# Fitting a helical minibinder to a GntR-type protein

How do you hold on to a surface that is both oily and charged? This site, on an HTH gntR-type domain-containing protein from Chloroflexota, is built from helices that mix leucine, valine and methionine with glutamate and arginine. A binder has to cover the nonpolar side chains without stranding the charged ones away from water or a partner.

The target sequence is: MQIRENGPITVTEYVVNSIRERILAGYYAAGARLDQQTLIEDLGVSLIPVRESLRQLEVEGLVQIHPHRGAFVAELSITELKEIYLVREVLEETAAQLAVPKFTAQKLDDLAALIERMESATDGNDYAQLFNLNRTYHFTIYEASDNSLLIQMISRLWDRSRRYRQLYTHLPKRAAQAFVEHKDIYAACKAGDIFAAGAAVRNNVRQTTIGILENFCGEIK

The starting binder, 65 residues long with two helices, is: MRRRSRRYREEEFDELFEEAKPVLRNYFKEYRELSGEGPDDEDYEEYMEEPREYLKEFLEEILEQ

Folding the sequences together gives this model.
């Protein structure tokens, strides 16, 4: 077997994973300062991996680095989350409905292949690959809508929601639930069922919203 | 008044909104069925102007980022 779930990880990977877990668990509160010396002591590592990890977490949207002030756990806005995800539900359902009548056999094959890749990433606990494949899967669908403004708007909403989507990807049991939801979307697309496909996409977005709100309601200021 | 950066034509937005309008109607129907509140079927057209303007303003903000 070529898959190694518990193989060696780098010090930077260890630090990134450790800080992310603490943010997700609420041990590091939103807006809290992430002091590098404290992280060195808490994690038993040197300065360079800590700095590298904070930059990686900033790319993921979980950390904000302010020049001359240091690194902070990103602030999360329940208001922004609700607004972004409401508009996502409407637009992504619309895009799916427009896309289904225009699917080629090749597009359906591409979607099936992406589902297999997401399953492999889930089985291997490859959260970075799963995060990227999730976007590719959805946008493979939305590209078929042939509405360039619609696709552009959805893309910008996904960019604006990056930190929420990163948090969501690491929630317990969510990867298994999302896999079922993605298979439901595919089944509706394969059947040519316009309204079922739209509803399946809306449900996937809505369940993501519910999962995020349930884990951050009352903890986001 | 701040000048808005336009990355789309007005007709493109109009087309997008018309495509989204049936989805918005179903969203309002679902809300009313679950809550007992919200616009009835005959009031949706009156209600569409507000979400149309909201979506347009939200689009402008999103595209400026």
């Amino acid at each position: 077997m070529q898959i190694r779930e518990n193989g060696p990880i780098t010090v930077t990977e260890y630090v990134v994973n450790s800080i992310r877990e603490r943010i997700l668990a609420g041990y590091y509160a939103a807006g809290a300062r992430l002091d590098q010396q404290t992280l060195i002591e808490d994690l038993g590592v040197s300065l360079i991996p800590v700095r590298e990890s904070l930059r990686q977490l900033e790319v993921e949207g979980l950390v904000q680095i302010h020049p001359h002030r240091g690194a902070f756990v990103a602030e999360l806005s329940i208001t922004e989350l609700k607004e972004i995800y409401l508009v996502r539900e409407v637009l992504e359902e619309t895009a799916a409905q427009l896309a289904v009548p225009k699917f080629t056999a090749q597009k359906l094959d591409d979607l099936a292949a992406l589902i297999e890749r997401m399953e492999s990433a889930t089985d291997g606990n490859d959260y970075a690959q799963l995060f990227n494949l999730n976007r590719t899967y959805h946008f493979t669908i939305y590209e078929a809508s042939d509405n360039s403004l619609l696709i552009q708007m959805i893309s910008r909403l996904w960019d604006r929601s990056r930190r929420y989507r990163q948090l969501y990807t690491h929630l317990p049991k969510r990867a298994a639930q999302a896999f079922v939801e993605h298979k439901d979307i595919y089944a509706a697309c394969k059947a040519g069922d316009i309204f079922a496909a739209g509803a399946a996409v809306r449900n996937n977005v809505r369940q993501t919203t519910i999962g995020i709100l349930e884990n951050f309601c009352g903890e986001i200021k | 008044m701040r000048r808005r950066s336009r990355r789309y034509r007005e007709e493109e937005f109009d087309e997008l909104f018309e495509e989204a309008k049936p989805v918005l109607r179903n969203y309002f129907k679902e809300y009313r069925e679950l809550s007992g509140e919200g616009p009835d079927d005959e009031d949706y057209e009156e209600y569409m102007e507000e979400p149309r303007e909201y979506l347009k303003e939200f689009l402008e903000e999103i595209l400026e980022q």

Every structure and binding outcome here comes from computation, not from experiment. Each trial modifies the best design so far, called the reference, and is compared with it. Substitutions are always in the binder, and any residue numbered above 65 belongs to the target.

## Trial 1: V23S

What does a small polar side chain do at position 23? In the binder's first helix, V23 rests against the target's V90, E93 and T94. With serine there, predicted binding is reduced.

S23 keeps V90 and E93, even hydrogen bonding to the latter, but loses T94. The new bond probably fails to repay the loss of valine's nonpolar surface.

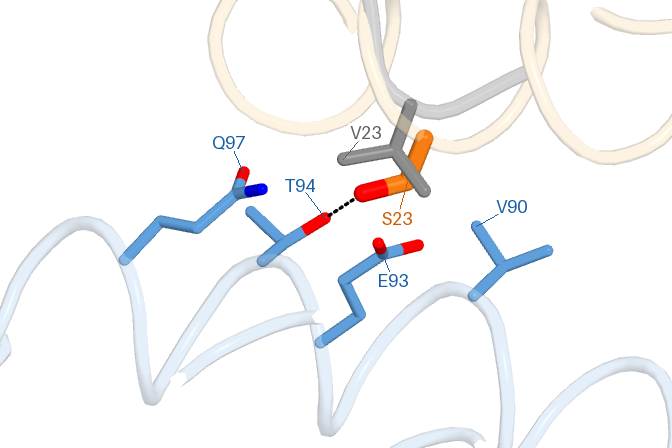
V23S beside target V90, E93, T94 and Q97, with the old side chain gray, the new one orange and target residues blue. These views use one predicted model apiece and draw its polar contacts as dashes; the description keeps to bonds found in a majority of the models.

## Trial 2: Y54K

Can lysine stand in for tyrosine in the second helix? Y54 only grazes the target's E83 and V87. Predicted binding is essentially unchanged, and the starting design remains the reference.

K54 makes no lasting contact with the target, which suggests that the ring contributes little here.

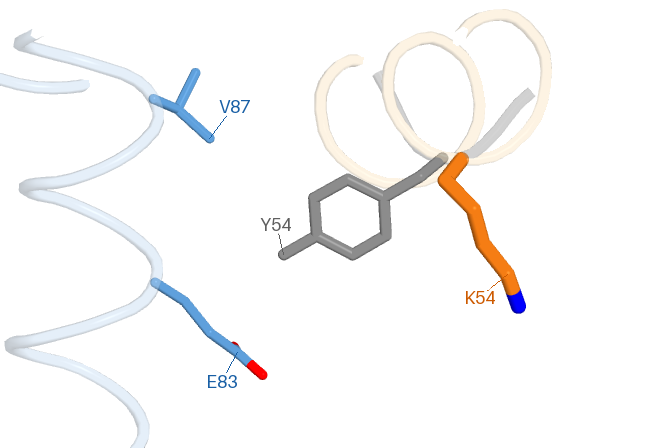
Y54K with target E83 and V87.

## Trial 3: Y8D

How does an acid fare near the start of the first helix? The binder's Y8 lies against the target's L149. The aspartate variant is predicted to bind worse.

It has no reliable docked position, so its contacts cannot be read. A short, charged side chain is plausibly a poor cover for leucine.

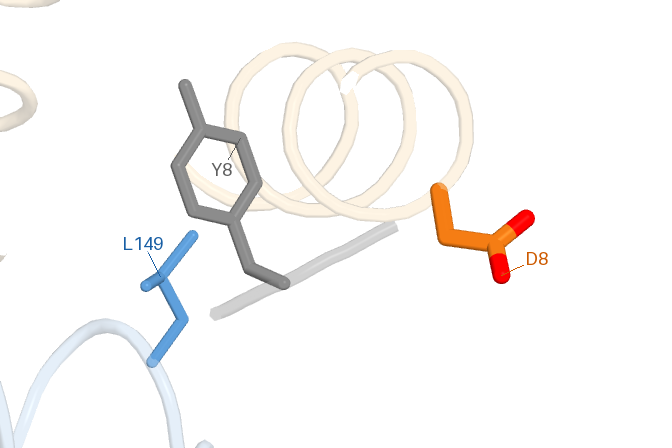
Y8D near target L149, with the variant overlaid on the earlier design's pose.

## Trial 4: Q65R

What does a positive side chain do at the binder's tail? Q65 hydrogen bonds through the backbone to the target's R156. Arginine leaves predicted binding about where it was, and is not kept.

R65 just brushes R156. A chain end may be mobile enough to keep the like charges apart.

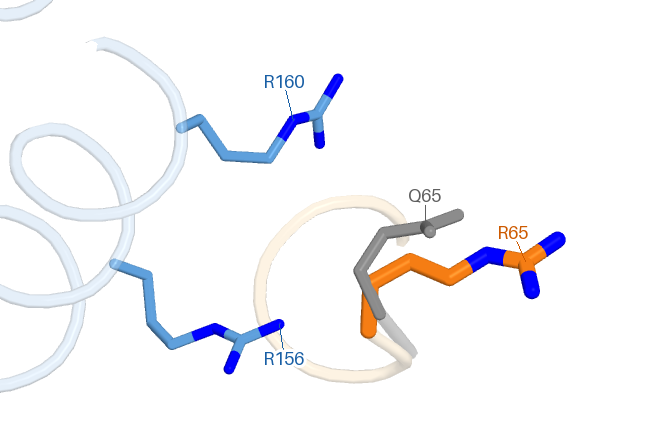
Q65R with target R156 and R160.

## Trial 5: L55R

What happens when arginine replaces a leucine in the second helix? L55 lightly touches the target's V87, L91 and M153. The modelled interface deteriorates sharply.

The variant cannot be placed with confidence. Those neighbors are all nonpolar, so the likely problem is a bulky charge with nothing to pair with. Light contact need not mean freedom to change.

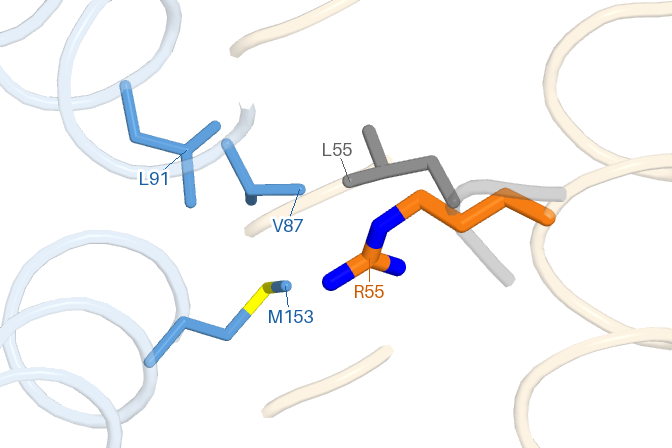
L55R superimposed on the earlier pose, with target V87, L91 and M153.

## Trial 6: P51M

Does a residue away from the contact surface matter? P51, in the second helix, has no consistent contact with the target. With methionine, predicted binding is improved, and P51M enters the reference.

M51 has no consistent contact either, but the binder's L55 now settles against V87, and L63 gains a backbone hydrogen bond to R156. Proline lacks the amide hydrogen that helices use, so removing it may let this helix sit more favorably.

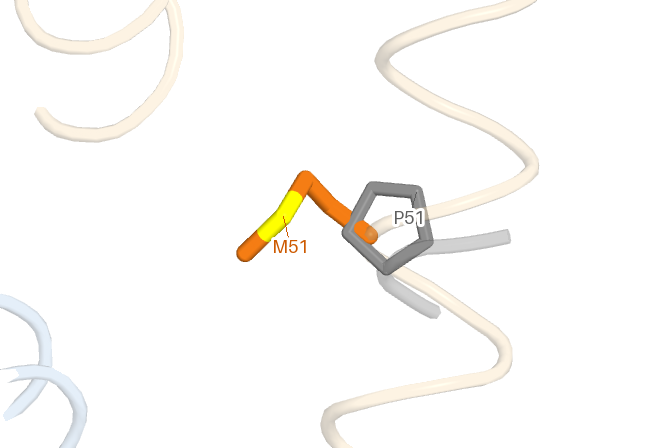
P51M, with no target residue near enough to be drawn.

## Trial 7: F13M

How does a flexible chain compare with a ring at position 13? The first helix's F13 skims the target's L149. The methionine variant is predicted to bind more weakly.

M13 reaches M153, and the binder's L59 picks up L91. These added contacts do not explain the decline; perhaps the ring helps brace the binder itself.

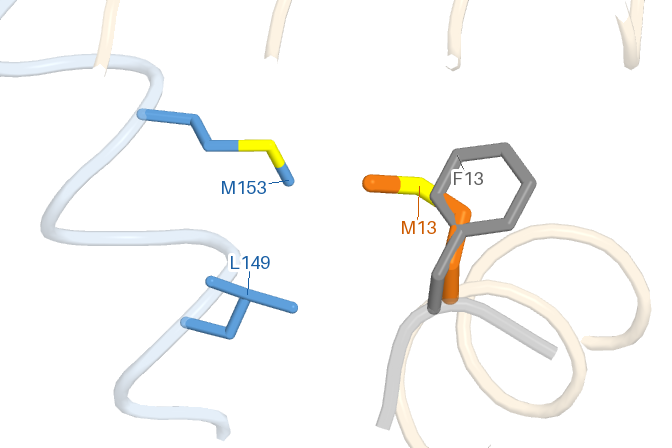
F13M with target L149 and M153.

## Trial 8: R3Q, L16A, Y27F and Q65N

What comes of changing both ends and the first helix together? R3 has no regular target partner, L16 covers L149 and L150, and Q65 now leans on R160. Y27 touches L86, E89, V90 and R202, and hydrogen bonds to E89. Predicted binding is greatly reduced.

No dependable complex emerges. Alanine strips away most of a nonpolar side chain and phenylalanine removes a hydrogen-bonding hydroxyl, but no substitution can be singled out.

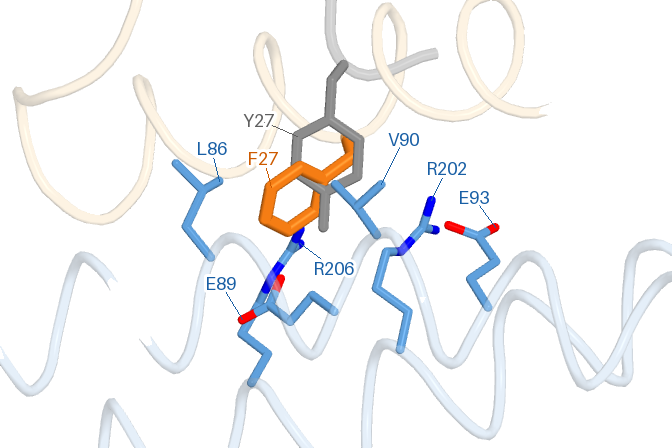
Y27F with target L86, E89, V90, E93, R202 and R206.

## Trial 9: Y27H

What about changing only position 27, to histidine? Tyrosine here spans the target's L86, V90 and R202 and hydrogen bonds to E89. The modelled interface improves, so Y27H joins P51M in the reference.

H27 stays against V90 and R202 and hydrogen bonds to both E93 and R202. The binder also gains salt bridges from E30 to R202 and from E61 to R160, though L63 loses its bond to R156. Histidine can both donate and accept hydrogen bonds, which probably suits a spot between an acid and a base.

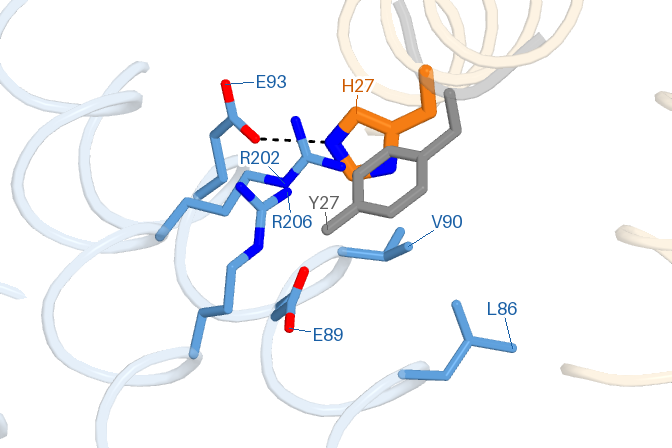
Y27H among target L86, E89, V90, E93, R202 and R206.

## Trial 10: V23H

Does histidine suit position 23 as well? V23 still sits against the target's V90, E93 and T94. This variant is predicted to bind far worse.

Its placement is uncertain. Taken with the serine result, this suggests a spot that favors a compact nonpolar group, with histidine both too large and too polar.

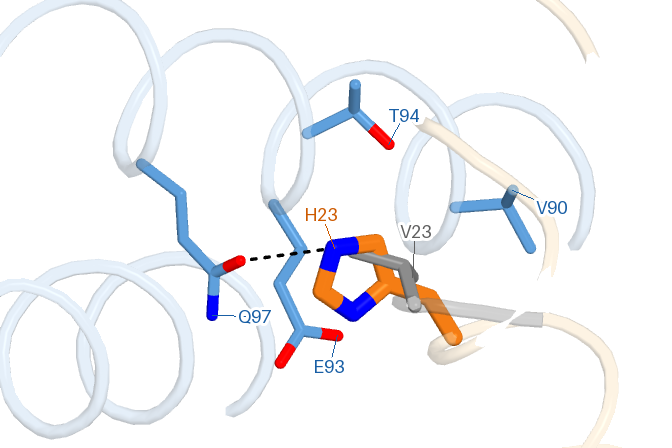
V23H with target V90, E93, T94 and Q97.

## Trial 11: Y8G, V23I, Y54W and F58M

How does the interface respond to resizing several side chains? Y8 meets the target's L149, and V23 meets V90, E93 and T94. Y54 now rests on V87, and F58 on V87 and L157. Predicted binding falls steeply.

The model finds no convincing arrangement. Glycine may loosen the first helix, or isoleucine and tryptophan may crowd their neighbors; the trial cannot separate these possibilities.

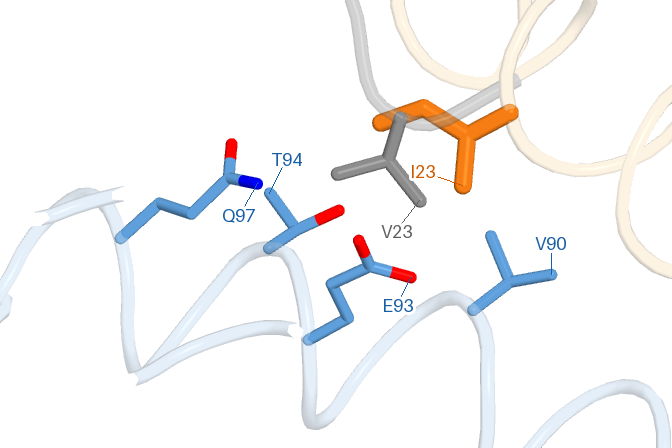
V23I with target V90, E93, T94 and Q97.

## Trial 12: Y8W, E19L, V23F and L24M

What does a bulkier, oilier first helix do? Y8 contacts the target's L149, E19 contacts L98, and L24 contacts V90, next to V23 on its V90, E93 and T94 patch. The modelled interface deteriorates badly.

There is no trustworthy pose to inspect. Crowding by F23 would fit the histidine result, although the other substitutions could be responsible.

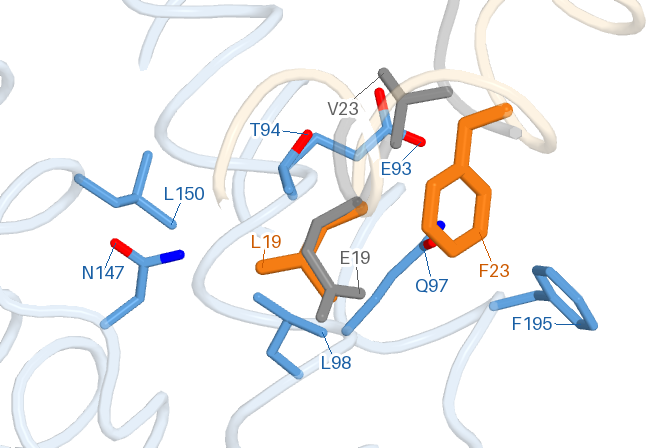
V23F and E19L overlaid on the earlier pose, with target E93, T94, Q97, L98, N147, L150 and F195.

## Trial 13: E61D

Does the length of an acid matter late in the second helix? E61 forms a salt bridge with the target's R160. With aspartate, predicted binding holds roughly steady, and the reference stays as it is.

D61 makes the same bridge, presumably because the long arginine can accommodate a shorter partner.

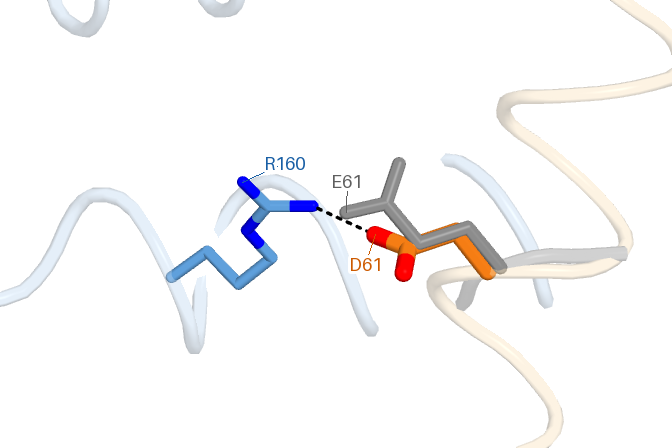
E61D with target R160.

## Trial 14: S5A, L24P, E30D and I62L

What follows from a proline alongside three conservative changes? S5 has no stable target contact, L24 touches V90, and E30 pairs with R202 and R206. I62 lies against R156 and L157, with a backbone hydrogen bond to R156. The variant is predicted to bind much more weakly.

Its binding mode is unresolved. Proline in the middle of the first helix is a natural suspect, but is not tested alone.

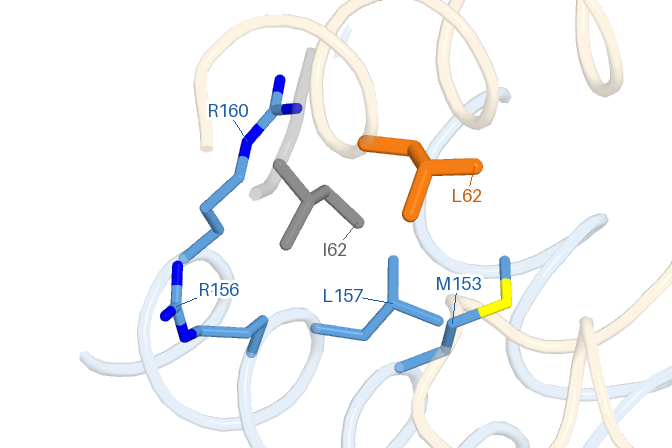
I62L placed on the earlier pose, with target M153, R156, L157 and R160.

## Trial 15: E30K

What does reversing the charge at position 30 do? In the first helix, E30 forms salt bridges with the target's R202 and R206. Predicted binding is reduced.

K30 brings a positive charge close to R202, and the binder's H27 loses its hydrogen bond to that arginine. Repulsion in place of attraction likely unsettles this polar cluster.

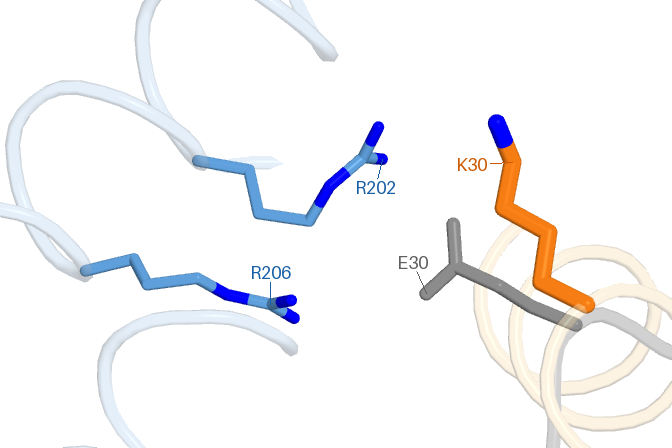
E30K with target R202 and R206.

## Trial 16: R9K, Y54K, F58V and E61D

How do two earlier substitutions behave with two new ones? R9 has no persistent target contact, Y54 touches V87, F58 touches V87 and L157, and E61 pairs with R160. The combination is predicted to bind more tightly, and all four enter the reference.

K9 grazes L149 and Q152, K54 lies against L86, V58 meets M153 and L157, and D61 switches its salt bridge to R156. Elsewhere, F13 gains M153, H27 gains E89 and M51 gains L86, while Y8 loses L149, L59 loses M153 and I62 loses L157.

The binder seems to reseat itself, perhaps helped by the smaller valine. Y54K and E61D each made little difference alone, but that does not establish which change deserves the credit.

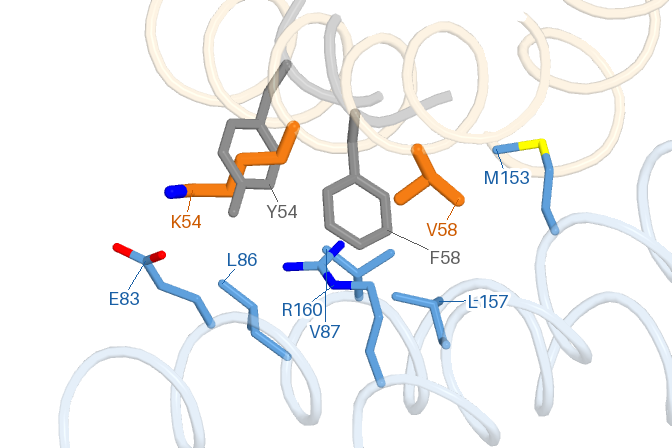
F58V and Y54K with target E83, L86, V87, M153, L157 and R160.

## Trial 17: E19H, H27Y, D61E and Q65E

What if two earlier residues return, along with a histidine and an acidic tail? E19 touches the target's L98, D61 pairs with R156, and Q65 brushes R156. H27 contacts E89, V90 and R202 and hydrogen bonds to E93 and R202. The variant is predicted to bind worse.

H19 keeps L98, Y27 hydrogen bonds to E89, E61 returns to R160, and E65 bridges to R156 and R160. L59 regains M153 and I62 bonds to R156, but the contacts from F13 to M153 and M51 to L86 disappear, as does E30's bridge to R202. Losing histidine's network would fit trial 9, though the cause is not isolated.

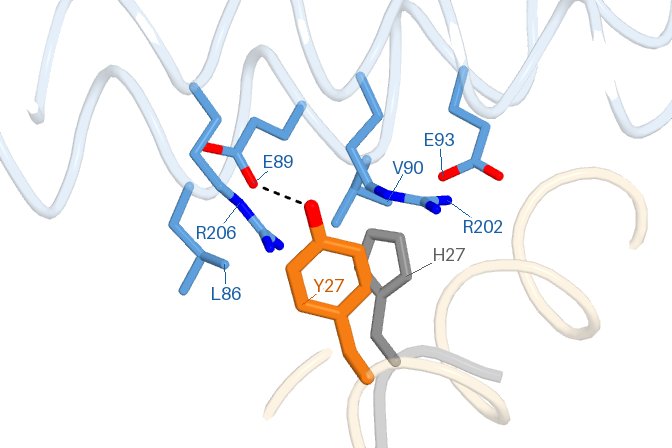
H27Y with target L86, E89, V90, E93, R202 and R206.

## Trial 18: L24E

Can an acid take the place of leucine at position 24? In the first helix, L24 sits against the target's V90. Predicted binding is severely reduced.

No credible docking remains. Glutamate probably pays heavily for leaving water to face a valine, and may also disturb the binder's own packing.

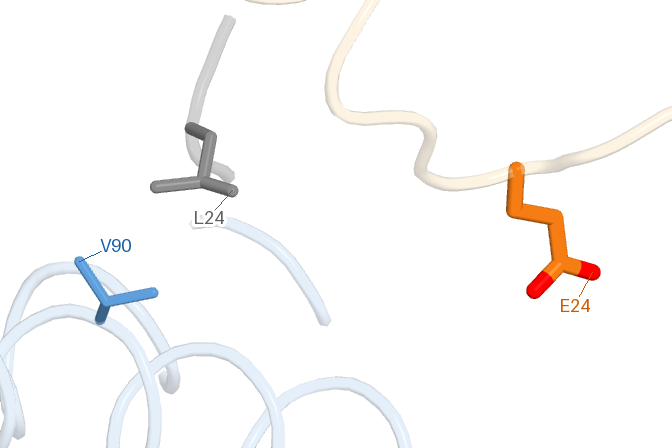
L24E near target V90, overlaid on the earlier pose.

## What this target wants from a binder

The best design comes from trial 16 and carries R9K, Y27H, P51M, Y54K, F58V and E61D. It is predicted to bind far better than the start, with a confidently modelled interface.

Its sequence is: MRRRSRRYKEEEFDELFEEAKPVLRNHFKEYRELSGEGPDDEDYEEYMEEMREKLKEVLEDILEQ

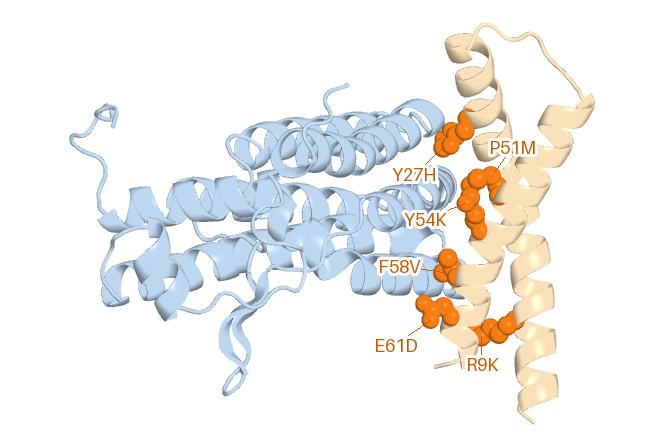
The final complex, with the target pale blue, the binder pale orange and side chains that differ from the start as orange spheres.

The predictions favor a nonpolar center. On the binder's first helix, that means compact V23 against the target's V90, E93 and T94, L24 against V90, and F13 and L16 over the patch formed by L149, L150 and M153. On the second, L55 meets L91, while V58, L59 and I62 share the surface from L149 to L157, although their individual contributions are untested.

Around that center, the predictions favor matched polar groups: histidine at 27 between the target's E93 and R202, glutamate at 30 facing R202 and R206, and an acid of either length at 61 near R156 or R160. Methionine is preferred to proline at 51, while positions 54 and 65 appear more forgiving.

They disfavor serine or histidine at 23, acids at 8 and 24, methionine at 13, and positive charge at 30 or 55. An added hydrogen bond or salt bridge is no guarantee of better predicted binding, so judge each substitution by the whole interface.